Side-chain replacements in a minibinder against a Streptomyces glyoxalase-family protein

The target was a Streptomyces glyoxalase/bleomycin resistance protein/dioxygenase, with the sequence: MARMETNRADDIGGGCGADEEVIPVLRVADAAVAVAWYARLGFVQQWEHRFEPGLPVFTEVARGRVRLFLSEHMGDARPDTLVHLRVTDLDAVAAEFGAEPEEQPWGRETELRDPDGNRLRVGSVDG

The starting binder, of 63 residues, had the sequence: YRELLRELGEAVKRILRAESDVSIASLVVEYYRAAHEPNPGSPRAIRRLRRAVEEARRILASL

Predicted structure:
């Protein structure tokens, strides 16, 4: 028998549930350049902030439920960070970057490098 | 609320001007969220922002 309260919302126990996430922070030299690069991967800038002229920019880009923070501040992340990304449109991503995905035991994937040397290993959600 | 937000922003700017390698991305995210809080008068919103201010002050004290 299905209960009306099976999928509890914010009424009981607050915002509990399966809404946990990991948000990588990537070091970038120029947020505007990085945002443009990640847009080719289908990421859309959500916000950006600079506290005053001359200080680092901070920004978030998102693709569906995938969120990345991009920081110009040296203390937030090291360059050359590796992130694995699973997408629904691997062939379209590969075509955009002129890449040829390679077969791995866990599926097809290709590695992309952003302008700052951060590496994204992009594979398919289907493996 | 407004005063706490100003304090957080000033503390973050001081941390950034110090050019340390301390991570502050979480405080920047919290500052942005607090600046767009739809219910800034609520006790929950005030407590959350106050905690961010306290964390920023702890970082400043450690520089």
């Amino acid at each position: 028998m299905a209960r009306m309260e099976t999928n509890r919302a914010d009424d009981i126990g607050g915002g509990c549930g399966a809404d946990e996430e990991v948000i990588p922070v990537l070091r970038v030299a120029d947020a505007a350049v990085a945002v443009a690069w990640y847009a080719r991967l289908g990421f859309v800038q959500q916000w950006e902030h600079r506290f005053e002229p001359g200080l680092p920019v901070f920004t978030e880009v998102a693709r569906g439920r995938v969120r990345l923070f991009l920081s110009e501040h040296m203390g937030d992340a090291r360059p050359d960070t590796l992130v694995h990304l699973r997408v629904t449109d691997l062939d379209a991503v590969a075509a955009e970057f002129g890449a040829e995905p390679e077969e791995q035991p866990w599926g097809r994937e290709t590695e992309l490098r952003d302008p700052d040397g951060n590496r994204l290993r992009v594979g398919s959600v289907d493996g | 609320y407004r005063e706490l937000l100003r304090e957080l922003g000033e503390a973050v700017k001081r941390i950034l001007r110090a050019e340390s390698d301390v991570s502050i991305a979480s405080l920047v995210v919290e500052y942005y969220r607090a600046a767009h809080e739809p219910n800034p008068g609520s006790p929950r919103a005030i407590r959350r922002l106050r905690r961010a201010v306290e964390e920023a002050r702890r970082i400043l004290a450690s520089l």

The target site comprised strand residues W47, H49, F58 and F69, loop residues F51, E52, L55, P56 and H73, and a helical stretch containing G75 and D76. The binder met it with its first two helices and the loop between them. All structures and outcomes were computed, and none was confirmed by experiment. Each design was made from, and compared with, the best sequence so far, called the parent sequence. Replaced residues always belong to the binder, and their contact partners to the target.

The first design was D21→Y + S23→L + Y31→M. In the binder loop, D21 grazed target G75 and S23 hydrogen-bonded to D76, while Y31 in helix 2 lay against H49 and F51. Together, the replacements gave a severely compromised predicted affinity. The variant could not be placed reliably on the target. Losing the serine hydroxyl or the aromatic ring may have contributed, but the effects were not separated.

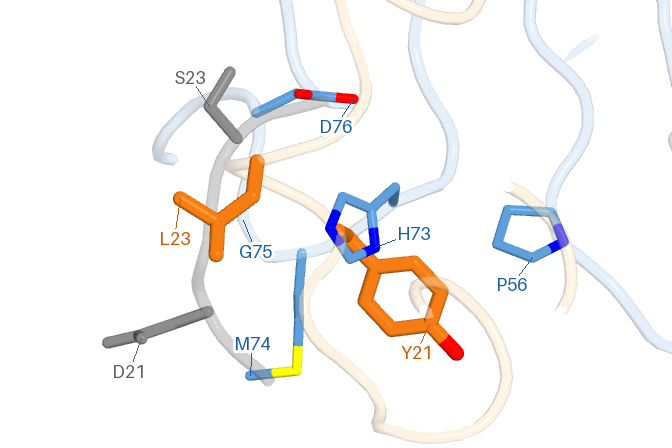
D21→Y and S23→L near target H73, G75 and D76, with the variant laid onto the earlier pose; old side chains are gray, new ones orange and target residues blue. Each close-up shows one of several predicted models, with close polar atoms joined by dashes; the discussion ignores those that don't recur across predictions.

V22→A changed a loop residue whose backbone hydrogen-bonded to target H73. The variant was predicted to bind neither more strongly nor more weakly than the parent sequence. Alanine kept the bond, as expected of a contact made through the main chain.

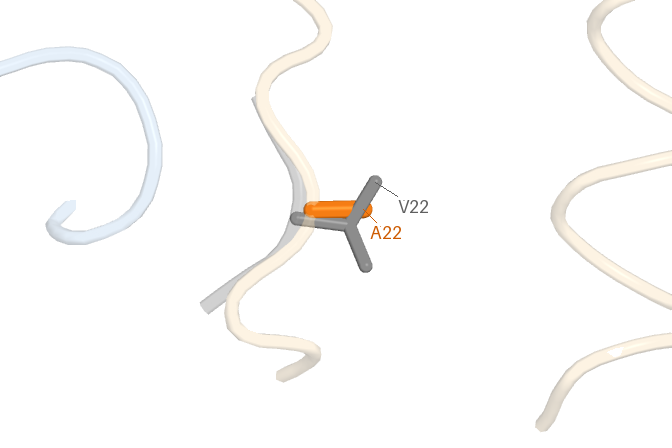
V22→A, with no target residue close enough to be drawn.

The next design was L16→E + S23→T + V29→A. L16 in helix 1 sat among target F51, L55, P56, F58 and H73, S23 bonded to D76, and V29 in helix 2 touched W47 and F69. With these replacements, predicted binding weakened. No dependable binding position emerged. A carboxylate in a largely nonpolar pocket and reduced coverage of the aromatic rings were both plausible causes.

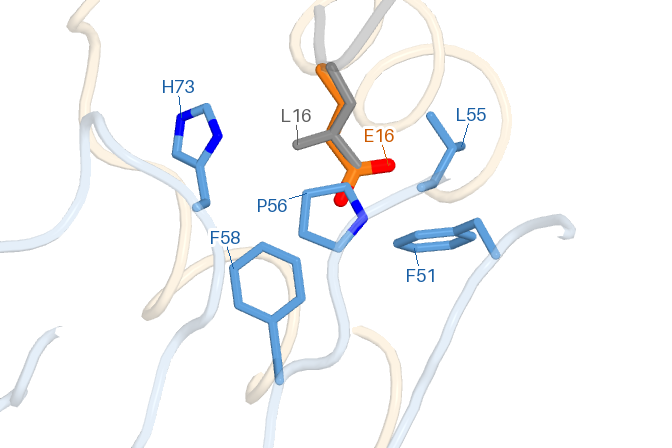
L16→E among target F51, L55, P56, F58 and H73.

L16→R + A25→M altered the same leucine along with A25, which rested against target D76 at the start of helix 2 and bonded to it through the backbone. Predicted affinity fell relative to the parent sequence. The placement was again uncertain. The pocket may have disfavored either charge at position 16, although methionine could also have crowded the target.

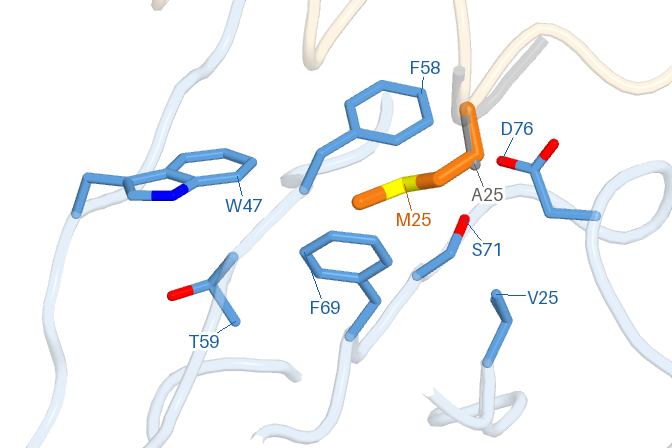
A25→M near target W47, F58, F69 and D76.

R17→K replaced a helix 1 arginine that formed a salt bridge with target E52. Predicted affinity was conserved. Lysine formed the same bridge, suggesting that either cation served.

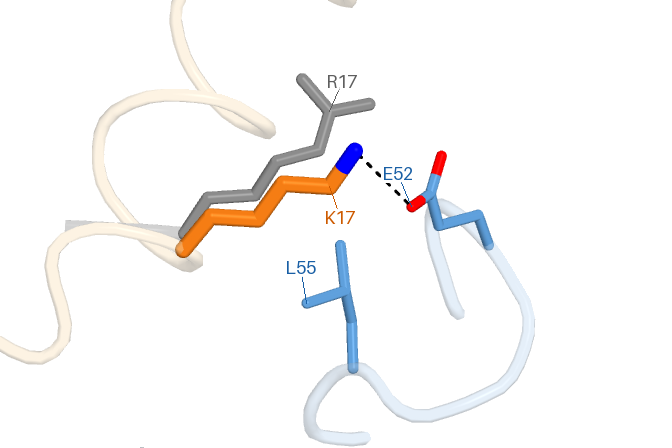
R17→K beside target E52 and L55.

V22→R returned to the loop residue bonded to target H73. The variant was computed to bind about as well as the parent sequence. The backbone bond persisted and arginine added no contact, consistent with a side chain outside the interface.

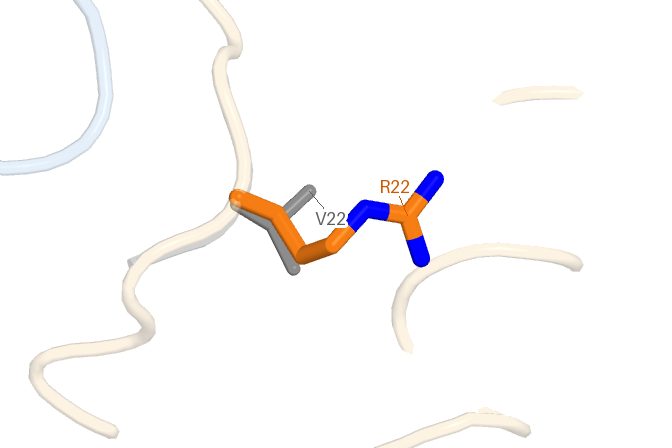
V22→R, with no target residue near enough to be shown.

I24→W + V29→I enlarged two nonpolar residues. I24 in the loop touched target F58 and H73 and made a backbone bond to D76, while V29 touched W47 and F69. Predicted binding improved, and this design became the parent sequence. W24 kept those contacts, reached F51 and P56, and added a hydrogen bond to D76, while I29 extended to F58. Neighboring contacts shifted, with binder L16 leaving F58 and V28 exchanging W47 for H49. Fuller coverage of the aromatic surface probably helped, though neither replacement was tested alone.

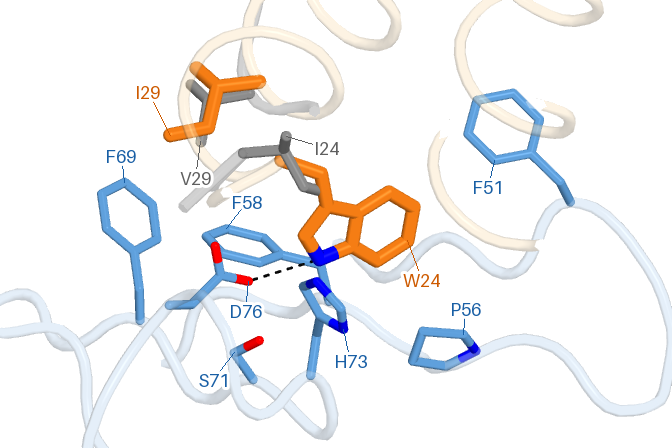
I24→W and V29→I against target F51, P56, F58, F69, H73 and D76.

V28→I + I29→A changed adjacent helix 2 residues, the first touching target H49 and F58 and the second W47, F58 and F69. Predicted affinity fell sharply. The complex could not be modelled with confidence. Alanine may have left the aromatic cluster uncovered, or isoleucine may have been too bulky at position 28.

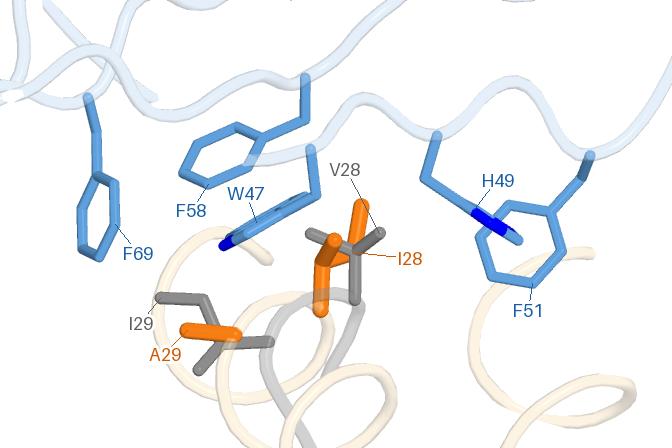
V28→I and I29→A facing target W47, H49, F51, F58 and F69.

R17→L + Y32→L replaced the arginine paired with target E52 and a helix 2 tyrosine lying against W47. Predicted affinity was heavily compromised. L17 lost the salt bridge and only brushed L55. L32 touched W47 and H49, but binder I29 lost W47 and W24 lost F58. Either the missing polar partner for E52 or the missing ring beside W47 could have accounted for the loss.

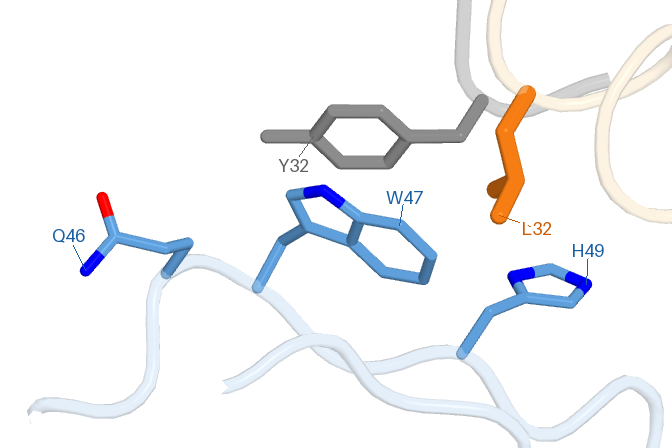
Y32→L beside target Q46, W47 and H49.

V28→T put a hydroxyl in place of a methyl on the residue touching target H49 and F58. The variant was predicted to be the weaker binder. T28 kept both contacts and added F51, but binder V22 lost its bond to H73. Burying a hydroxyl among rings may have carried a cost in this sequence.

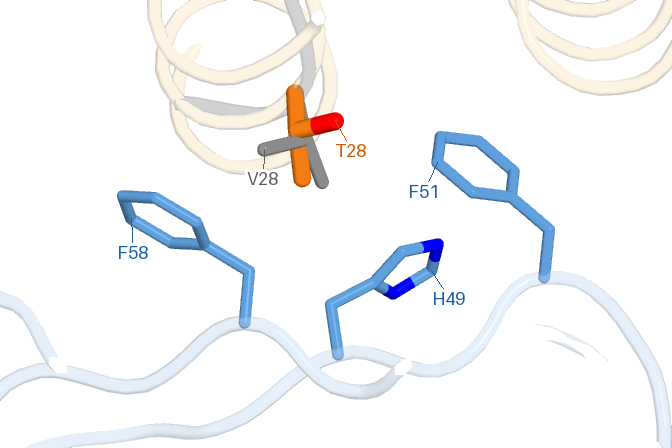
V28→T near target H49, F51 and F58, with the old binder laid onto the new pose.

R17→Y replaced the salt-bridge partner of target E52 with an uncharged aromatic residue. Predicted binding improved, and the replacement was carried forward. Y17 hydrogen-bonded to E52 and lay against L55. Tyrosine probably suited this spot because it served the acid and its nonpolar neighbor at once.

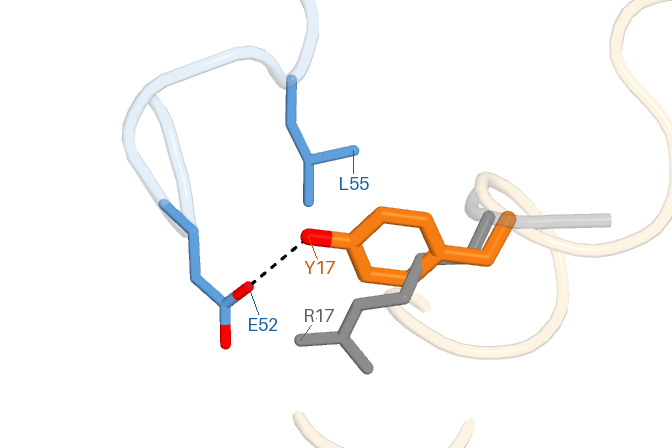
R17→Y beside target E52 and L55.

I46→V shortened a helix 3 residue with no persistent target contact. Predicted affinity stayed level. Valine likewise remained outside the interface, and the parent sequence was kept.

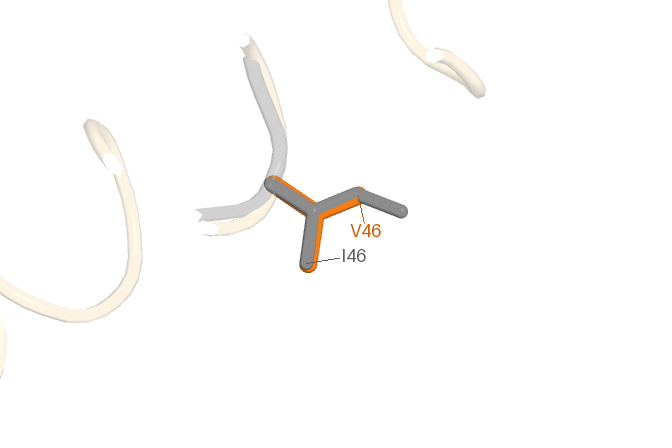
I46→V, with no target residue within drawing range.

V28→T was then made in the Y17 parent sequence, where the valine still touched target H49 and F58. Predicted affinity was again compromised. T28 added F51 as before, and this time the bond from binder V22 to H73 survived. Losing that bond therefore could not explain both results, and the contacts offered no clear cause.

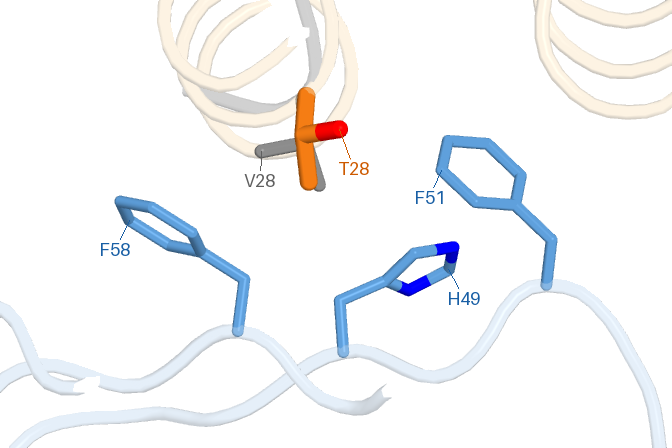
V28→T facing target H49, F51 and F58.

V22→E + W24→I + I29→V put an acid at the position bonded to target H73 and restored two starting residues. W24 had touched F51, P56, F58 and H73 and bonded to D76, and I29 had touched W47, F58 and F69. The variant was predicted to be a much weaker binder. E22 kept the backbone bond, but I24 lost F51, P56 and the extra bond to D76, and V29 lost F58. Reduced packing was a likely cause, although the new charge in a loop near D76 may also have mattered.

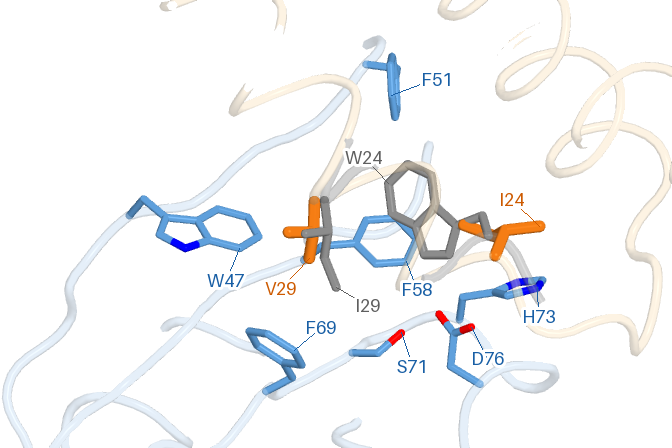
W24→I and I29→V near target W47, F51, F58, F69, H73 and D76.

In G9→A + W24→V + V28→T, the helix 1 glycine only skimmed target F51, the tryptophan spanned F51, P56, F58, H73 and D76, and the valine touched H49 and F58. Predicted binding improved, and this design became the parent sequence. A9 and T28 both contacted F51. V24 kept only the backbone bond to D76, while binder S23 gained a main-chain bond with G75. Alanine may have stabilized the helix, and a smaller residue at position 24 may have let the loop settle closer. No single replacement could be credited, but tryptophan was evidently dispensable and the effect of T28 appeared to depend on its context.

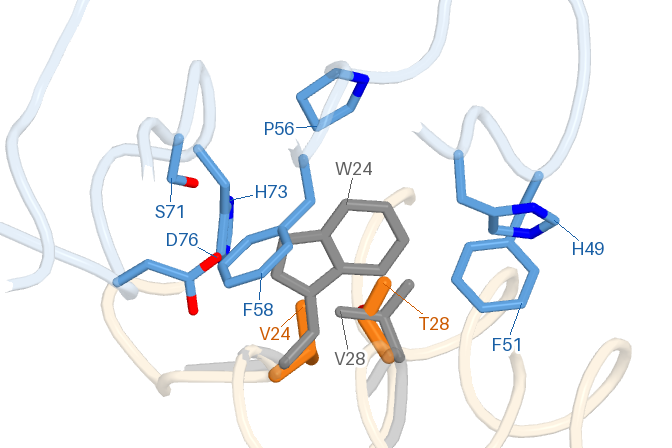
W24→V and V28→T near target H49, F51, P56, F58, H73 and D76.

The next design was Y17→F + A25→N + Y32→S. Y17 bonded to target E52 and touched L55, A25 touched F58 and bonded to D76, and Y32 lay against W47. Predicted affinity fell steeply. F17 stayed against E52 and L55 but lost the hydrogen bond, N25 added a bond to D76, and S32 still touched W47. The missing hydroxyl at position 17, crowding at 25 or the much smaller surface at 32 could each have outweighed the new bond.

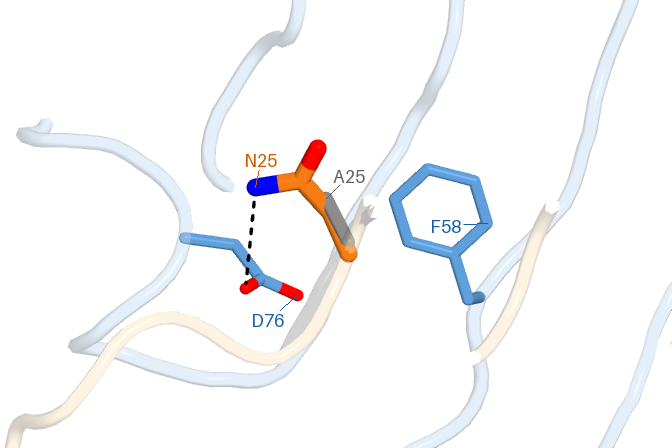
A25→N beside target F58 and D76.

The best design carried G9→A + R17→Y + I24→V + V28→T + V29→I. It had a confidently modelled interface and was predicted to bind far better than the starting binder. Its sequence was: YRELLRELAEAVKRILYAESDVSVASLTIEYYRAAHEPNPGSPRAIRRLRRAVEEARRILASL

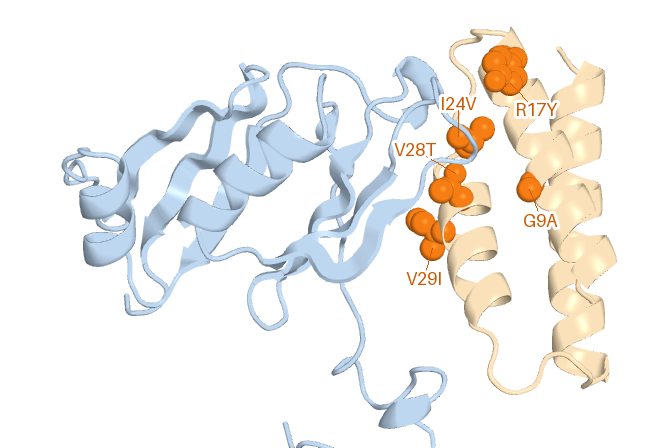
The final complex, with the target pale blue, the binder pale orange and side chains that differ from the start as orange spheres.

Overall, the predictions favored nonpolar coverage of the target's aromatic surface, with polar contacts at its edges. Binder A9, V12 and K13 covered target F51, L16 sat against L55, P56 and H73, I29 spanned W47, F58 and F69, and Y31 and Y32 lay against H49 and W47, respectively. Target E52 favored a polar partner at position 17, preferably tyrosine, and also formed a salt bridge with binder K13. Binder residues 22 to 25 held target H73, G75 and D76 mainly through backbone bonds, supported by serine at 23. Position 22 accepted alanine or arginine, whereas 24 and 28 were best treated together with 9, since threonine at 28 was favored only alongside V24 and A9.

The predictions argued against charge at position 16, a larger residue at 25, alanine at 29, and removal of the hydroxyl at 17 or 23 or the ring at 31 or 32. Each of these was tested only in combination, so the individual cautions remained inferences.